# Designing a helical minibinder against TolA

This site on TolA from Lysobacter capsici poses a mixed chemical problem. Nonpolar side chains on its strands lie among charged residues and polar backbone groups, so a binder must cover the greasy surface while compensating any polar groups it takes away from water. The starting binder has 66 residues and meets the site with two helices. All complexes here are modeled, and the binding outcomes are predicted from them rather than measured.

Target sequence: MTAHLAPTLDFDQARSAGPDPALFAAYEQALQRQIRAHWSAPTLPREAFCRLYIRQLPGGQVIATEVRPPCAFDAAAKRSLESAVLKAQPLAYEGFEALFSRSIVLTIRAGER

Starting binder: MSPDNRRELEEFYAETKARKQRYVDRFEALRRRAGGASAAEEAEFEERTEHFERVIARLEQLLREA

Here is the predicted structure of the unmutated complex.
């Protein structure tokens, strides 16, 4: 039974199958830019990636983060990524209210941007 | 903090503590049933448990400062 799981916005799915892929892409791009402003992983292979879950409140305050499989990051990179999300608060919200979700998943790559 | 946001934090906090306890209970049952856990299984348990503790500590901080 899935009634106890919050609905999750997975940007990989929303971008490819969602009703407004350009606006979802813009929302993801804003989030990625915010996180990358506080995070890098120069010692990881360029192609390494990880799935990042974020629980947030309306307005972009982060209340939990979790790295999820598949994840090619070592423990230090995982913790620095979680810390970077907290430093990026408030996450992008203005202009994206109609797309907002309390639970989101992003794919984070070590070598991009 | 709005009263709705505080109520949502309280619910997520209670849910997170319950999830941690269920995870711990399941792992302890695995240890008993299997006669122990591998080094890799123990390391994952430590990592997951420490993660739960960080989330819980942040939620407690947010609720104190609301």
């Amino acid at each position: 039974m899935t009634a106890h799981l919050a609905p999750t916005l997975d940007f990989d799915q929303a971008r490819s199958a969602g009703p407004d892929p350009a606006l979802f892409a813009a929302y993801e791009q804003a989030l990625q830019r915010q996180i990358r402003a506080h995070w890098s992983a120069p010692t990881l292979p360029r192609e390494a990636f990880c799935r990042l879950y974020i629980r947030q409140l309306p307005g972009g305050q982060v209340i939990a983060t979790e790295v999820r499989p598949p994840c090619a990051f070592d423990a230090a990179a995982k913790r620095s990524l979680e810390s970077a999300v907290l430093k990026a608060q408030p996450l992008a919200y203005e202009g994206f209210e109609a797309l907002f979700s309390r639970s989101i998943v992003l794919t984070i790559r070590a070598g991009e941007r | 903090m709005s009263p709705d946001n505080r109520r949502e934090l309280e619910e997520f906090y209670a849910e997170t503590k319950a999830r941690k306890q269920r995870y711990v209970d399941r792992f302890e049952a695995l240890r008993r049933r299997a006669g122990g856990a591998s080094a890799a299984e123990e390391a994952e348990f430590e990592e997951r448990t420490e993660h739960f503790e960080r989330v819980i500590a942040r939620l407690e901080q947010l609720l104190r400062e609301a």

Mutations are always in the binder. Each trial is made from, and compared with, the working design, meaning the best so far.

## Trial 1

Glutamine goes in place of Glu8 and lysine in place of Arg58. Glu8 forms salt bridges with TolA Arg55 and Arg102 and lies against Leu57. Arg58 hydrogen-bonds to the target's Val62 backbone and Gln89, and touches Leu86.

Predicted binding is reduced, and the binder has no reliable placement. Glutamine lacks the negative charge and lysine offers fewer hydrogen-bond donors, so either mutation could be responsible.

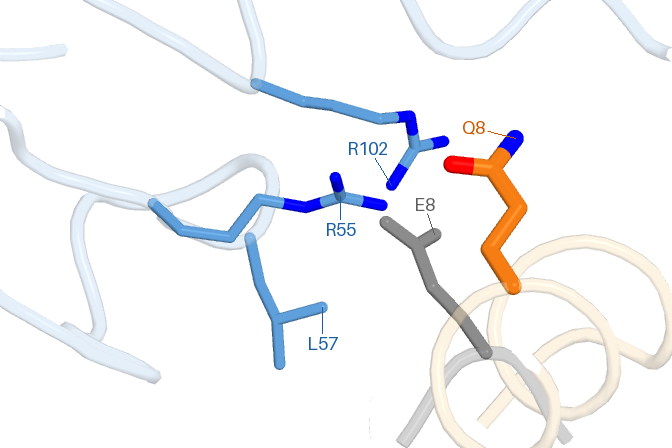
Glutamine (new, orange) in place of Glu8 (old, gray), with TolA Arg55, Leu57 and Arg102 in blue. Here and below, any dashes link polar atoms that lie close in one sampled model; the text counts only contacts that most of the models share.

## Trial 2

This trial puts glycine in place of Asn5, a first-helix residue resting on TolA Leu57. The mutation is predicted to impair binding and leaves the docking uncertain. Glycine removes the side chain and tends to loosen helices, and both effects may contribute.

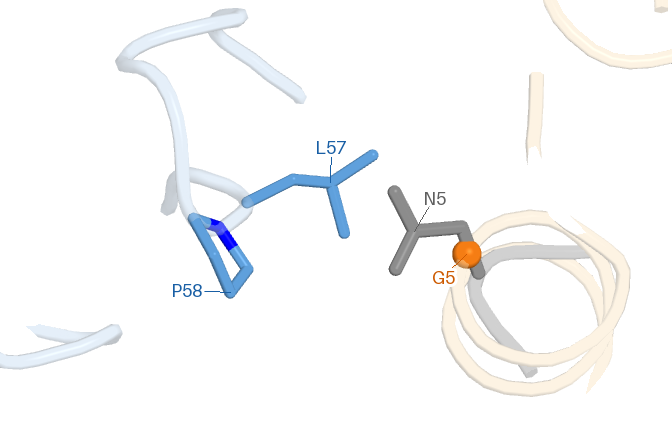
Glycine in place of Asn5, beside TolA Leu57 and Pro58.

## Trial 3

Glutamate goes in place of both Asn5, which touches TolA Leu57, and His51, which lies against TolA Glu66 from the second helix. Predicted binding is reduced, with no well-defined complex. Repulsion from the target's Glu66 is plausible, but the mutations are not separated.

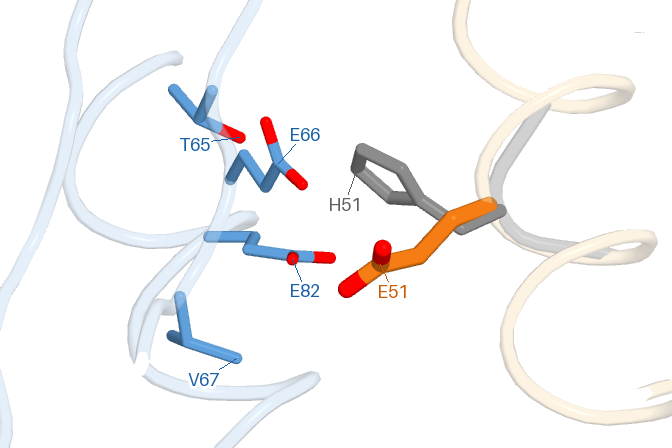
Glutamate in place of His51, overlaid on the earlier pose near TolA Thr65, Glu66 and Glu82.

## Trial 4

The mutation is isoleucine in place of Arg54, a second-helix residue that only grazes TolA Arg79. It is predicted to impair binding. No dependable arrangement emerges, and the faint original contact does not explain the loss.

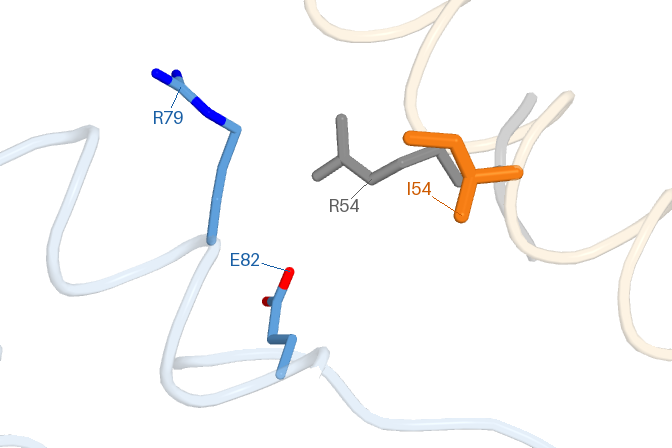
Isoleucine in place of Arg54, near TolA Arg79 and Glu82.

## Trial 5

Arginine in place of Glu11, which has no steady target contact, accompanies glutamate in place of His51, the neighbor of TolA Glu66. Predicted binding is reduced and the placement is unresolved. Trial 3 shares the glutamate, which strengthens the suspicion of charge repulsion without isolating it.

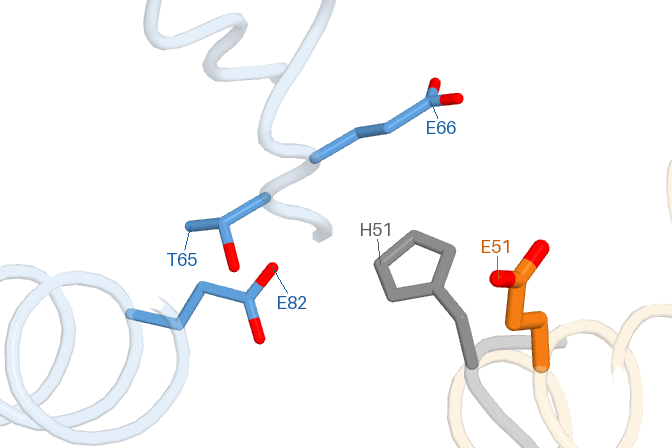
Glutamate in place of His51, with TolA Thr65, Glu66 and Glu82.

## Trial 6

Valine goes in place of Phe12, whose ring reaches from the first helix over TolA Arg55, Ile63 and Ala64. Predicted binding is essentially unchanged, and the working design keeps phenylalanine.

Val12 touches only the target's Arg55. Elsewhere, binder Arg19 gains a salt bridge to TolA Glu66, and binder His51 a hydrogen bond to TolA Glu82. These may offset the lost packing.

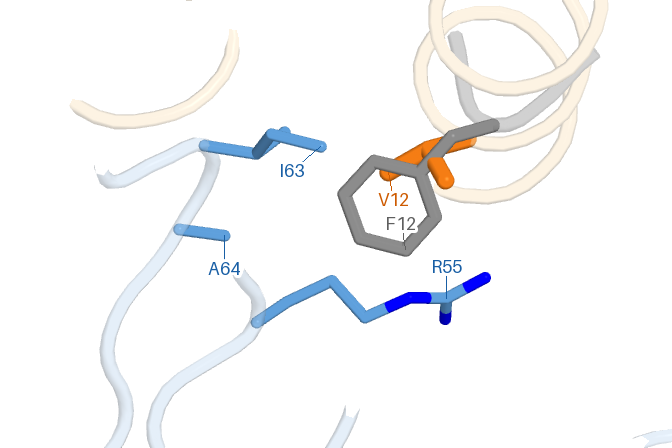
Valine in place of Phe12, with TolA Arg55, Ile63 and Ala64.

## Trial 7

Glycine in place of Asn5 is paired with tyrosine in place of Leu9. The original residues touch TolA Leu57 and Ile63, respectively. The pair is predicted to impair binding, and the model cannot place the binder reliably. Glycine alone is already unfavorable, so little can be inferred about tyrosine.

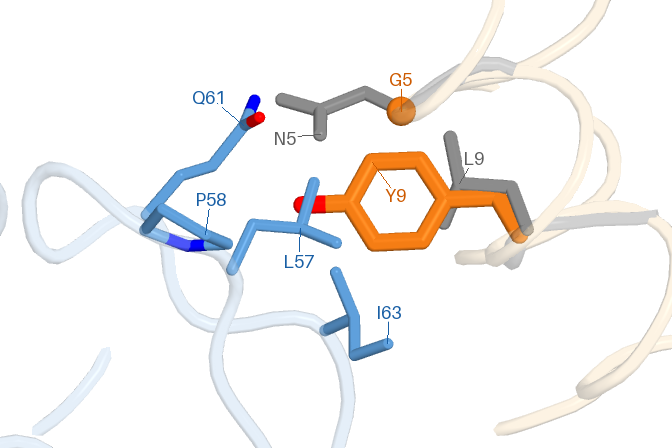
Tyrosine in place of Leu9 and glycine in place of Asn5, overlaid on the earlier pose near TolA Leu57, Pro58, Gln61 and Ile63.

## Trial 8

Isoleucine goes in place of Asn5, next to TolA Leu57, and glutamate in place of Phe12, which covers TolA Arg55, Ile63 and Ala64. Predicted binding is reduced, without a trustworthy geometry. Burying a carboxylate against nonpolar residues could be costly, though losing the asparagine may also matter.

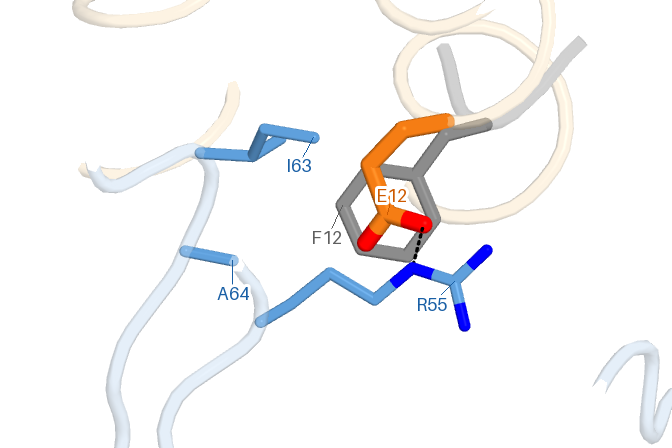
Glutamate in place of Phe12, with TolA Arg55, Ile63 and Ala64.

## Trial 9

This trial puts glutamate in place of Leu59, a second-helix residue that brushes TolA Ile63. The mutation is predicted to impair binding, and the complex is poorly defined. A charge may be hard to keep hydrated so near the isoleucine.

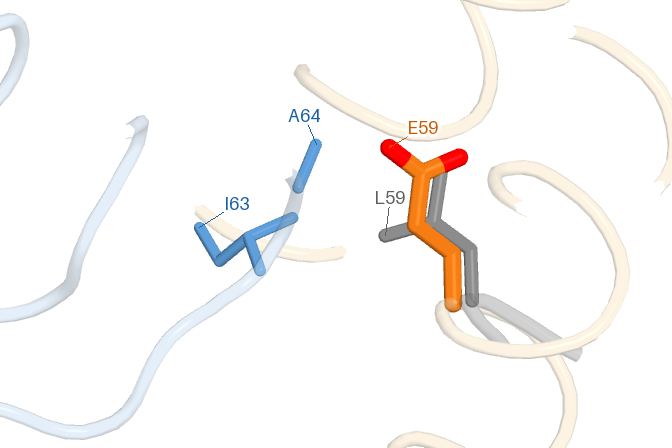
Glutamate in place of Leu59, near TolA Ile63 and Ala64.

## Trial 10

Tyrosine goes in place of Phe12, which sits on TolA Arg55, Ile63 and Ala64, and glycine in place of Arg54, which just reaches TolA Arg79. Predicted binding is reduced and the docking is unclear. The added hydroxyl, the lost arginine or a more flexible helix could each be responsible.

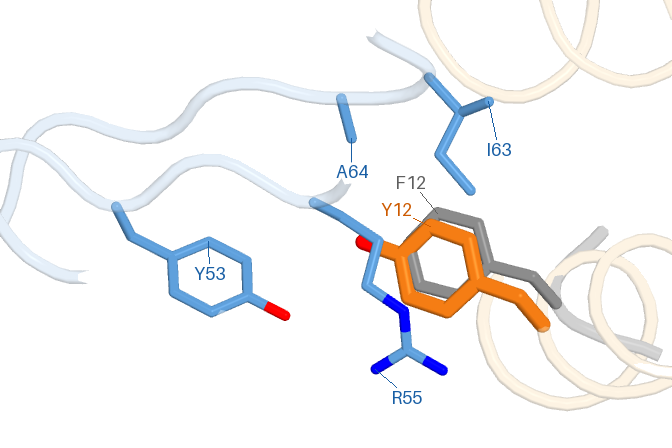
Tyrosine in place of Phe12, with TolA Tyr53, Arg55, Ile63 and Ala64.

## Trial 11

Leucine in place of Glu8 comes with valine in place of Leu59. Glu8 pairs with TolA Arg55 and Arg102 and touches Leu57, while Leu59 grazes the target's Ile63. Predicted binding is greatly improved, and both mutations enter the working design.

Leu8 lies against TolA Pro58 and Arg102. Val59 still only brushes the target's Ile63, and binder Leu62 loses contact with that residue. Nonpolar packing at position 8 or a smaller residue at 59 might help, but neither can be credited alone.

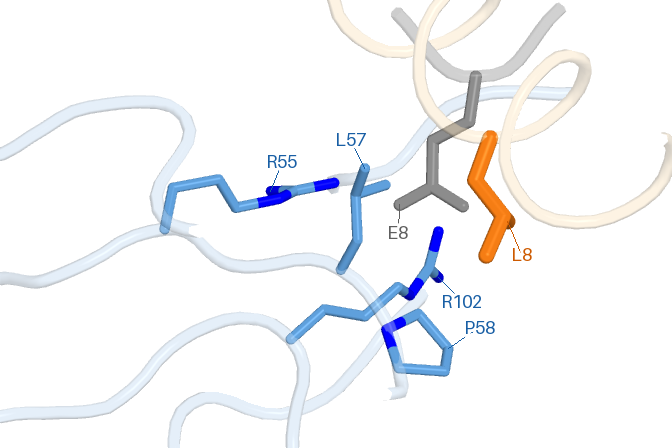
Leucine in place of Glu8, with TolA Arg55, Leu57, Pro58 and Arg102.

## Trial 12

Isoleucine goes in place of Asn5 and leucine in place of Phe12. Asn5 touches TolA Leu57 and now hydrogen-bonds to the Pro58 backbone, while Phe12 covers the target's Arg55, Ile63 and Ala64.

Predicted binding is sharply reduced, with no reliable placement. Isoleucine's side chain cannot make that hydrogen bond, a possible cause, although leucine may contribute.

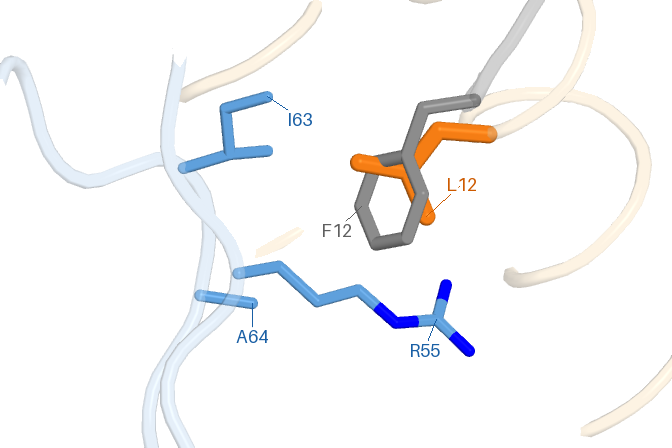
Leucine in place of Phe12, with TolA Arg55, Ile63 and Ala64.

## Trial 13

The mutation is tyrosine in place of Arg58, which hydrogen-bonds to the TolA Val62 backbone and Gln89. It is predicted to improve binding and is carried forward.

The ring settles against TolA Ile63 and Leu86, probably suiting this nonpolar patch better than a charged group. Binder Leu62 regains its contact with TolA Ile63. The target's Arg55 acquires a salt bridge from binder Glu15, but also a nearby like charge from binder Arg19.

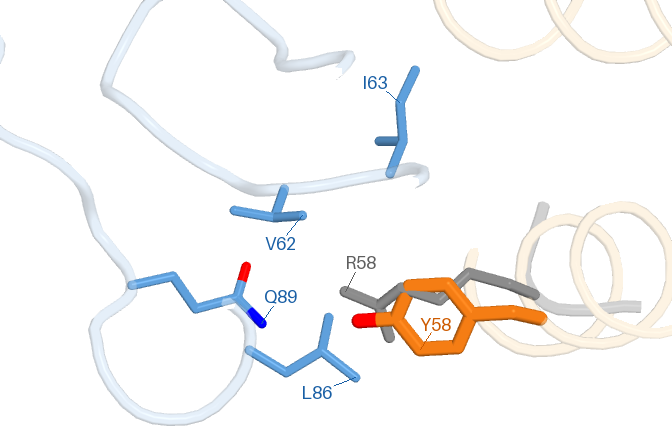
Tyrosine in place of Arg58, with TolA Val62, Ile63, Leu86 and Gln89.

## Trial 14

Glutamate goes in place of Leu8, which touches TolA Pro58 and Arg102, and tryptophan in place of His51, which rests on TolA Glu66. Predicted binding is improved, and the working design takes both.

Glu8 meets TolA Leu57 and restores the Arg102 salt bridge. Trp51 lies against the target's Glu66 and hydrogen-bonds to its Thr65 backbone. Binder Tyr58 gains a hydrogen bond to the TolA Val62 backbone, and binder Arg54 pairs with TolA Glu82 while approaching the like-charged Arg79. Binder Glu15 loses its salt bridge. The new polar contacts may explain the gain, but each mutation's share is unknown.

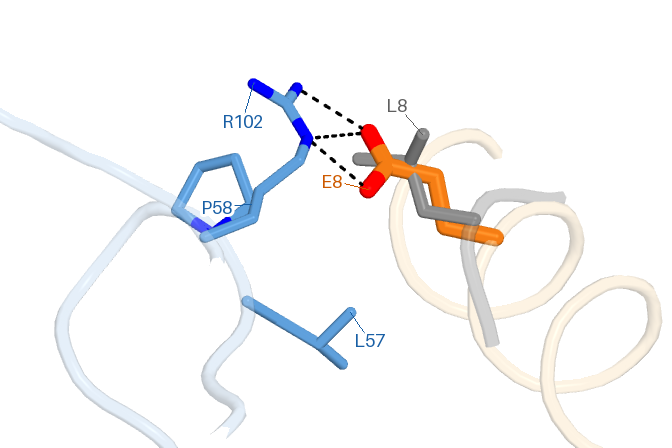
Glutamate in place of Leu8, with TolA Leu57, Pro58 and Arg102.

## Trial 15

Arginine goes in place of Tyr58, which covers TolA Ile63 and Leu86 and hydrogen-bonds to the Val62 backbone and Gln89. This is predicted to impair binding severely.

Arginine keeps those hydrogen bonds and touches the target's Ile63, but no longer its Leu86. Binder Glu8 adds packing against TolA Arg102. The loss suggests that uncharged coverage of the patch matters more than hydrogen bonding here.

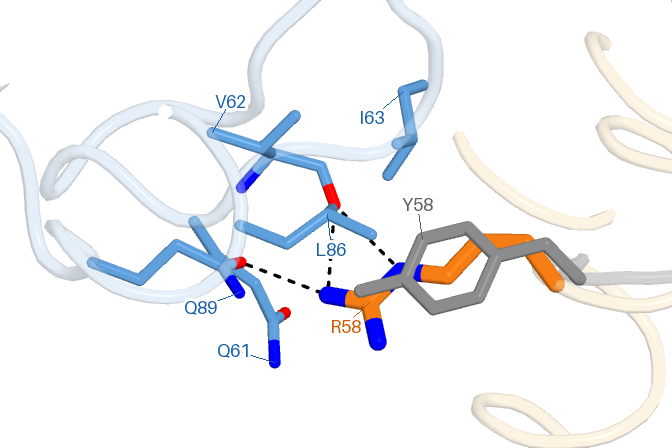
Arginine in place of Tyr58, with TolA Val62, Ile63, Leu86 and Gln89.

## Trial 16

Valine in place of Glu47 accompanies tyrosine in place of Arg54. Glu47 skims TolA Lys78, while Arg54 lies along TolA Arg79 and pairs with Glu82. Predicted binding is greatly reduced, leaving the complex unresolved. Losing the salt bridge is a plausible cause, though valine also favors helices less than glutamate does.

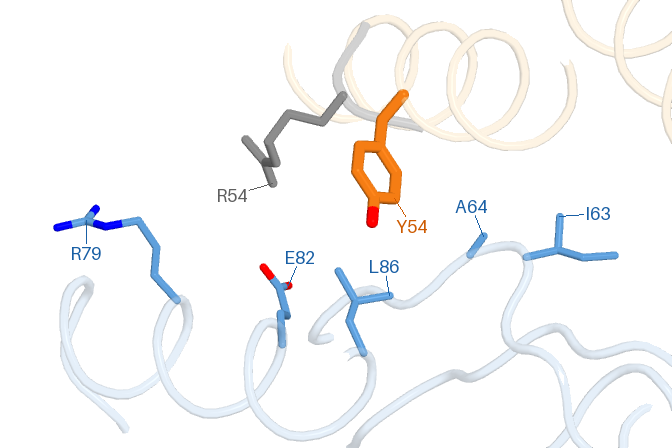
Tyrosine in place of Arg54, with TolA Arg79, Glu82 and Leu86.

## Trial 17

Asparagine goes in place of Val59, which has only glancing contact with TolA Ile63. Predicted binding is improved, and the mutation is kept.

Asn59 hydrogen-bonds to the backbone of the target's Ile63. A neutral amide apparently satisfies a polar group that leucine and valine cannot, without the charge that glutamate brings.

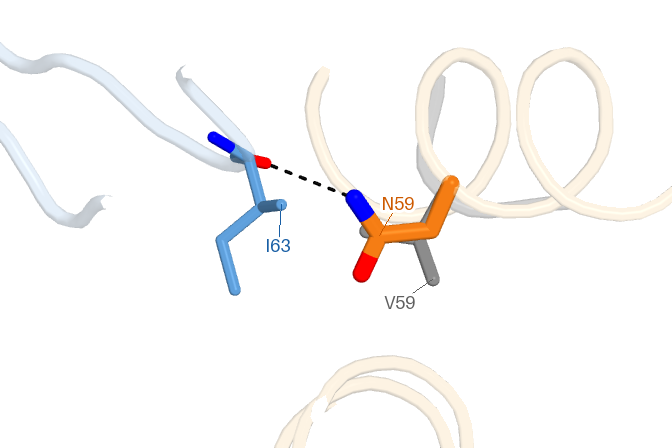
Asparagine in place of Val59, beside TolA Ile63.

## Trial 18

This trial puts proline in place of Ala34, a first-helix residue with no steady target contact. Predicted binding is about unchanged, so alanine stays. Proline makes no steady contact either, and may be tolerated because it sits near the turn between the helices.

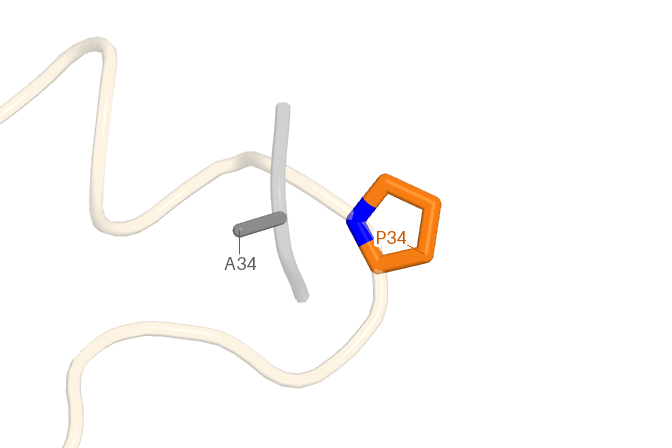
Proline in place of Ala34, with the old binder overlaid on the new pose and no TolA residue near enough to draw.

## Trial 19

Isoleucine goes in place of Tyr58, which touches TolA Ile63 and Leu86 and hydrogen-bonds to the Val62 backbone and Gln89. The mutation leaves predicted binding essentially unchanged, and tyrosine stays.

Ile58 retains the nonpolar contacts without the hydrogen bonds, while binder Glu8 adds packing against TolA Arg102. Together with the arginine comparison, this points to hydrophobic coverage as the position's main contribution.

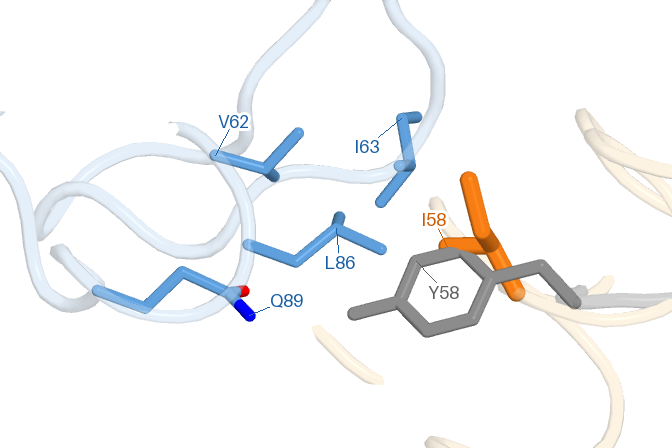
Isoleucine in place of Tyr58, with TolA Val62, Ile63, Leu86 and Gln89.

## The final design

The best design is that of trial 17, which differs from the start by Trp51, Tyr58 and Asn59. Its predicted binding is greatly improved over the start, and its interface is modeled with confidence.

Final binder: MSPDNRRELEEFYAETKARKQRYVDRFEALRRRAGGASAAEEAEFEERTEWFERVIAYNEQLLREA

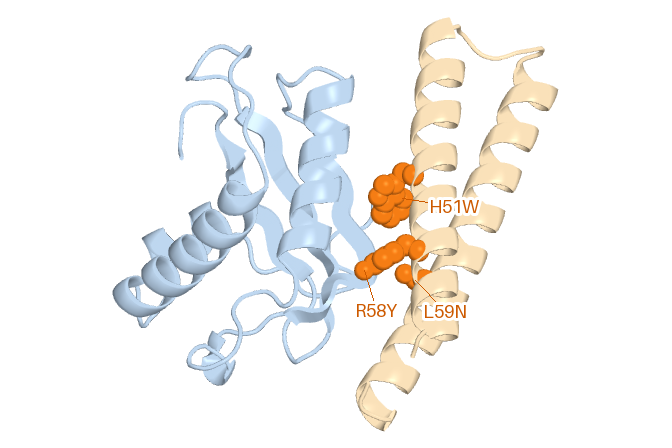
The final complex, with TolA pale blue, the binder pale orange and side chains that differ from the start as orange spheres.

## What this target wants from a binder

The predictions favor nonpolar cover over TolA Ile63, Ala64 and Leu86, supplied by binder Leu9, Phe12, Val55, Tyr58 and Leu62. Position 58 does about equally well with tyrosine or isoleucine, and position 12 tolerates valine in the starting design. Positions 9, 55 and 62 are not tested individually.

Around this core, the predictions favor neutral side chains that hydrogen-bond to the target's backbone: Asn59 most clearly, Asn5, and Trp51, whose contribution is not isolated. Binder Glu8, Arg48 and Arg54 form salt bridges with TolA Arg102, Glu66 and Glu82, respectively, although leucine at 8 also appears in an improved design and Arg48 is never varied.

The clearest choices to avoid, by prediction, are glycine at 5, isoleucine at 54, arginine at 58 and glutamate at 59. Glutamate at 12 or 51 is also suspect, but only on the evidence of paired mutations. Every variant that replaces Asn5 or Arg54 has reduced predicted binding, which favors keeping both.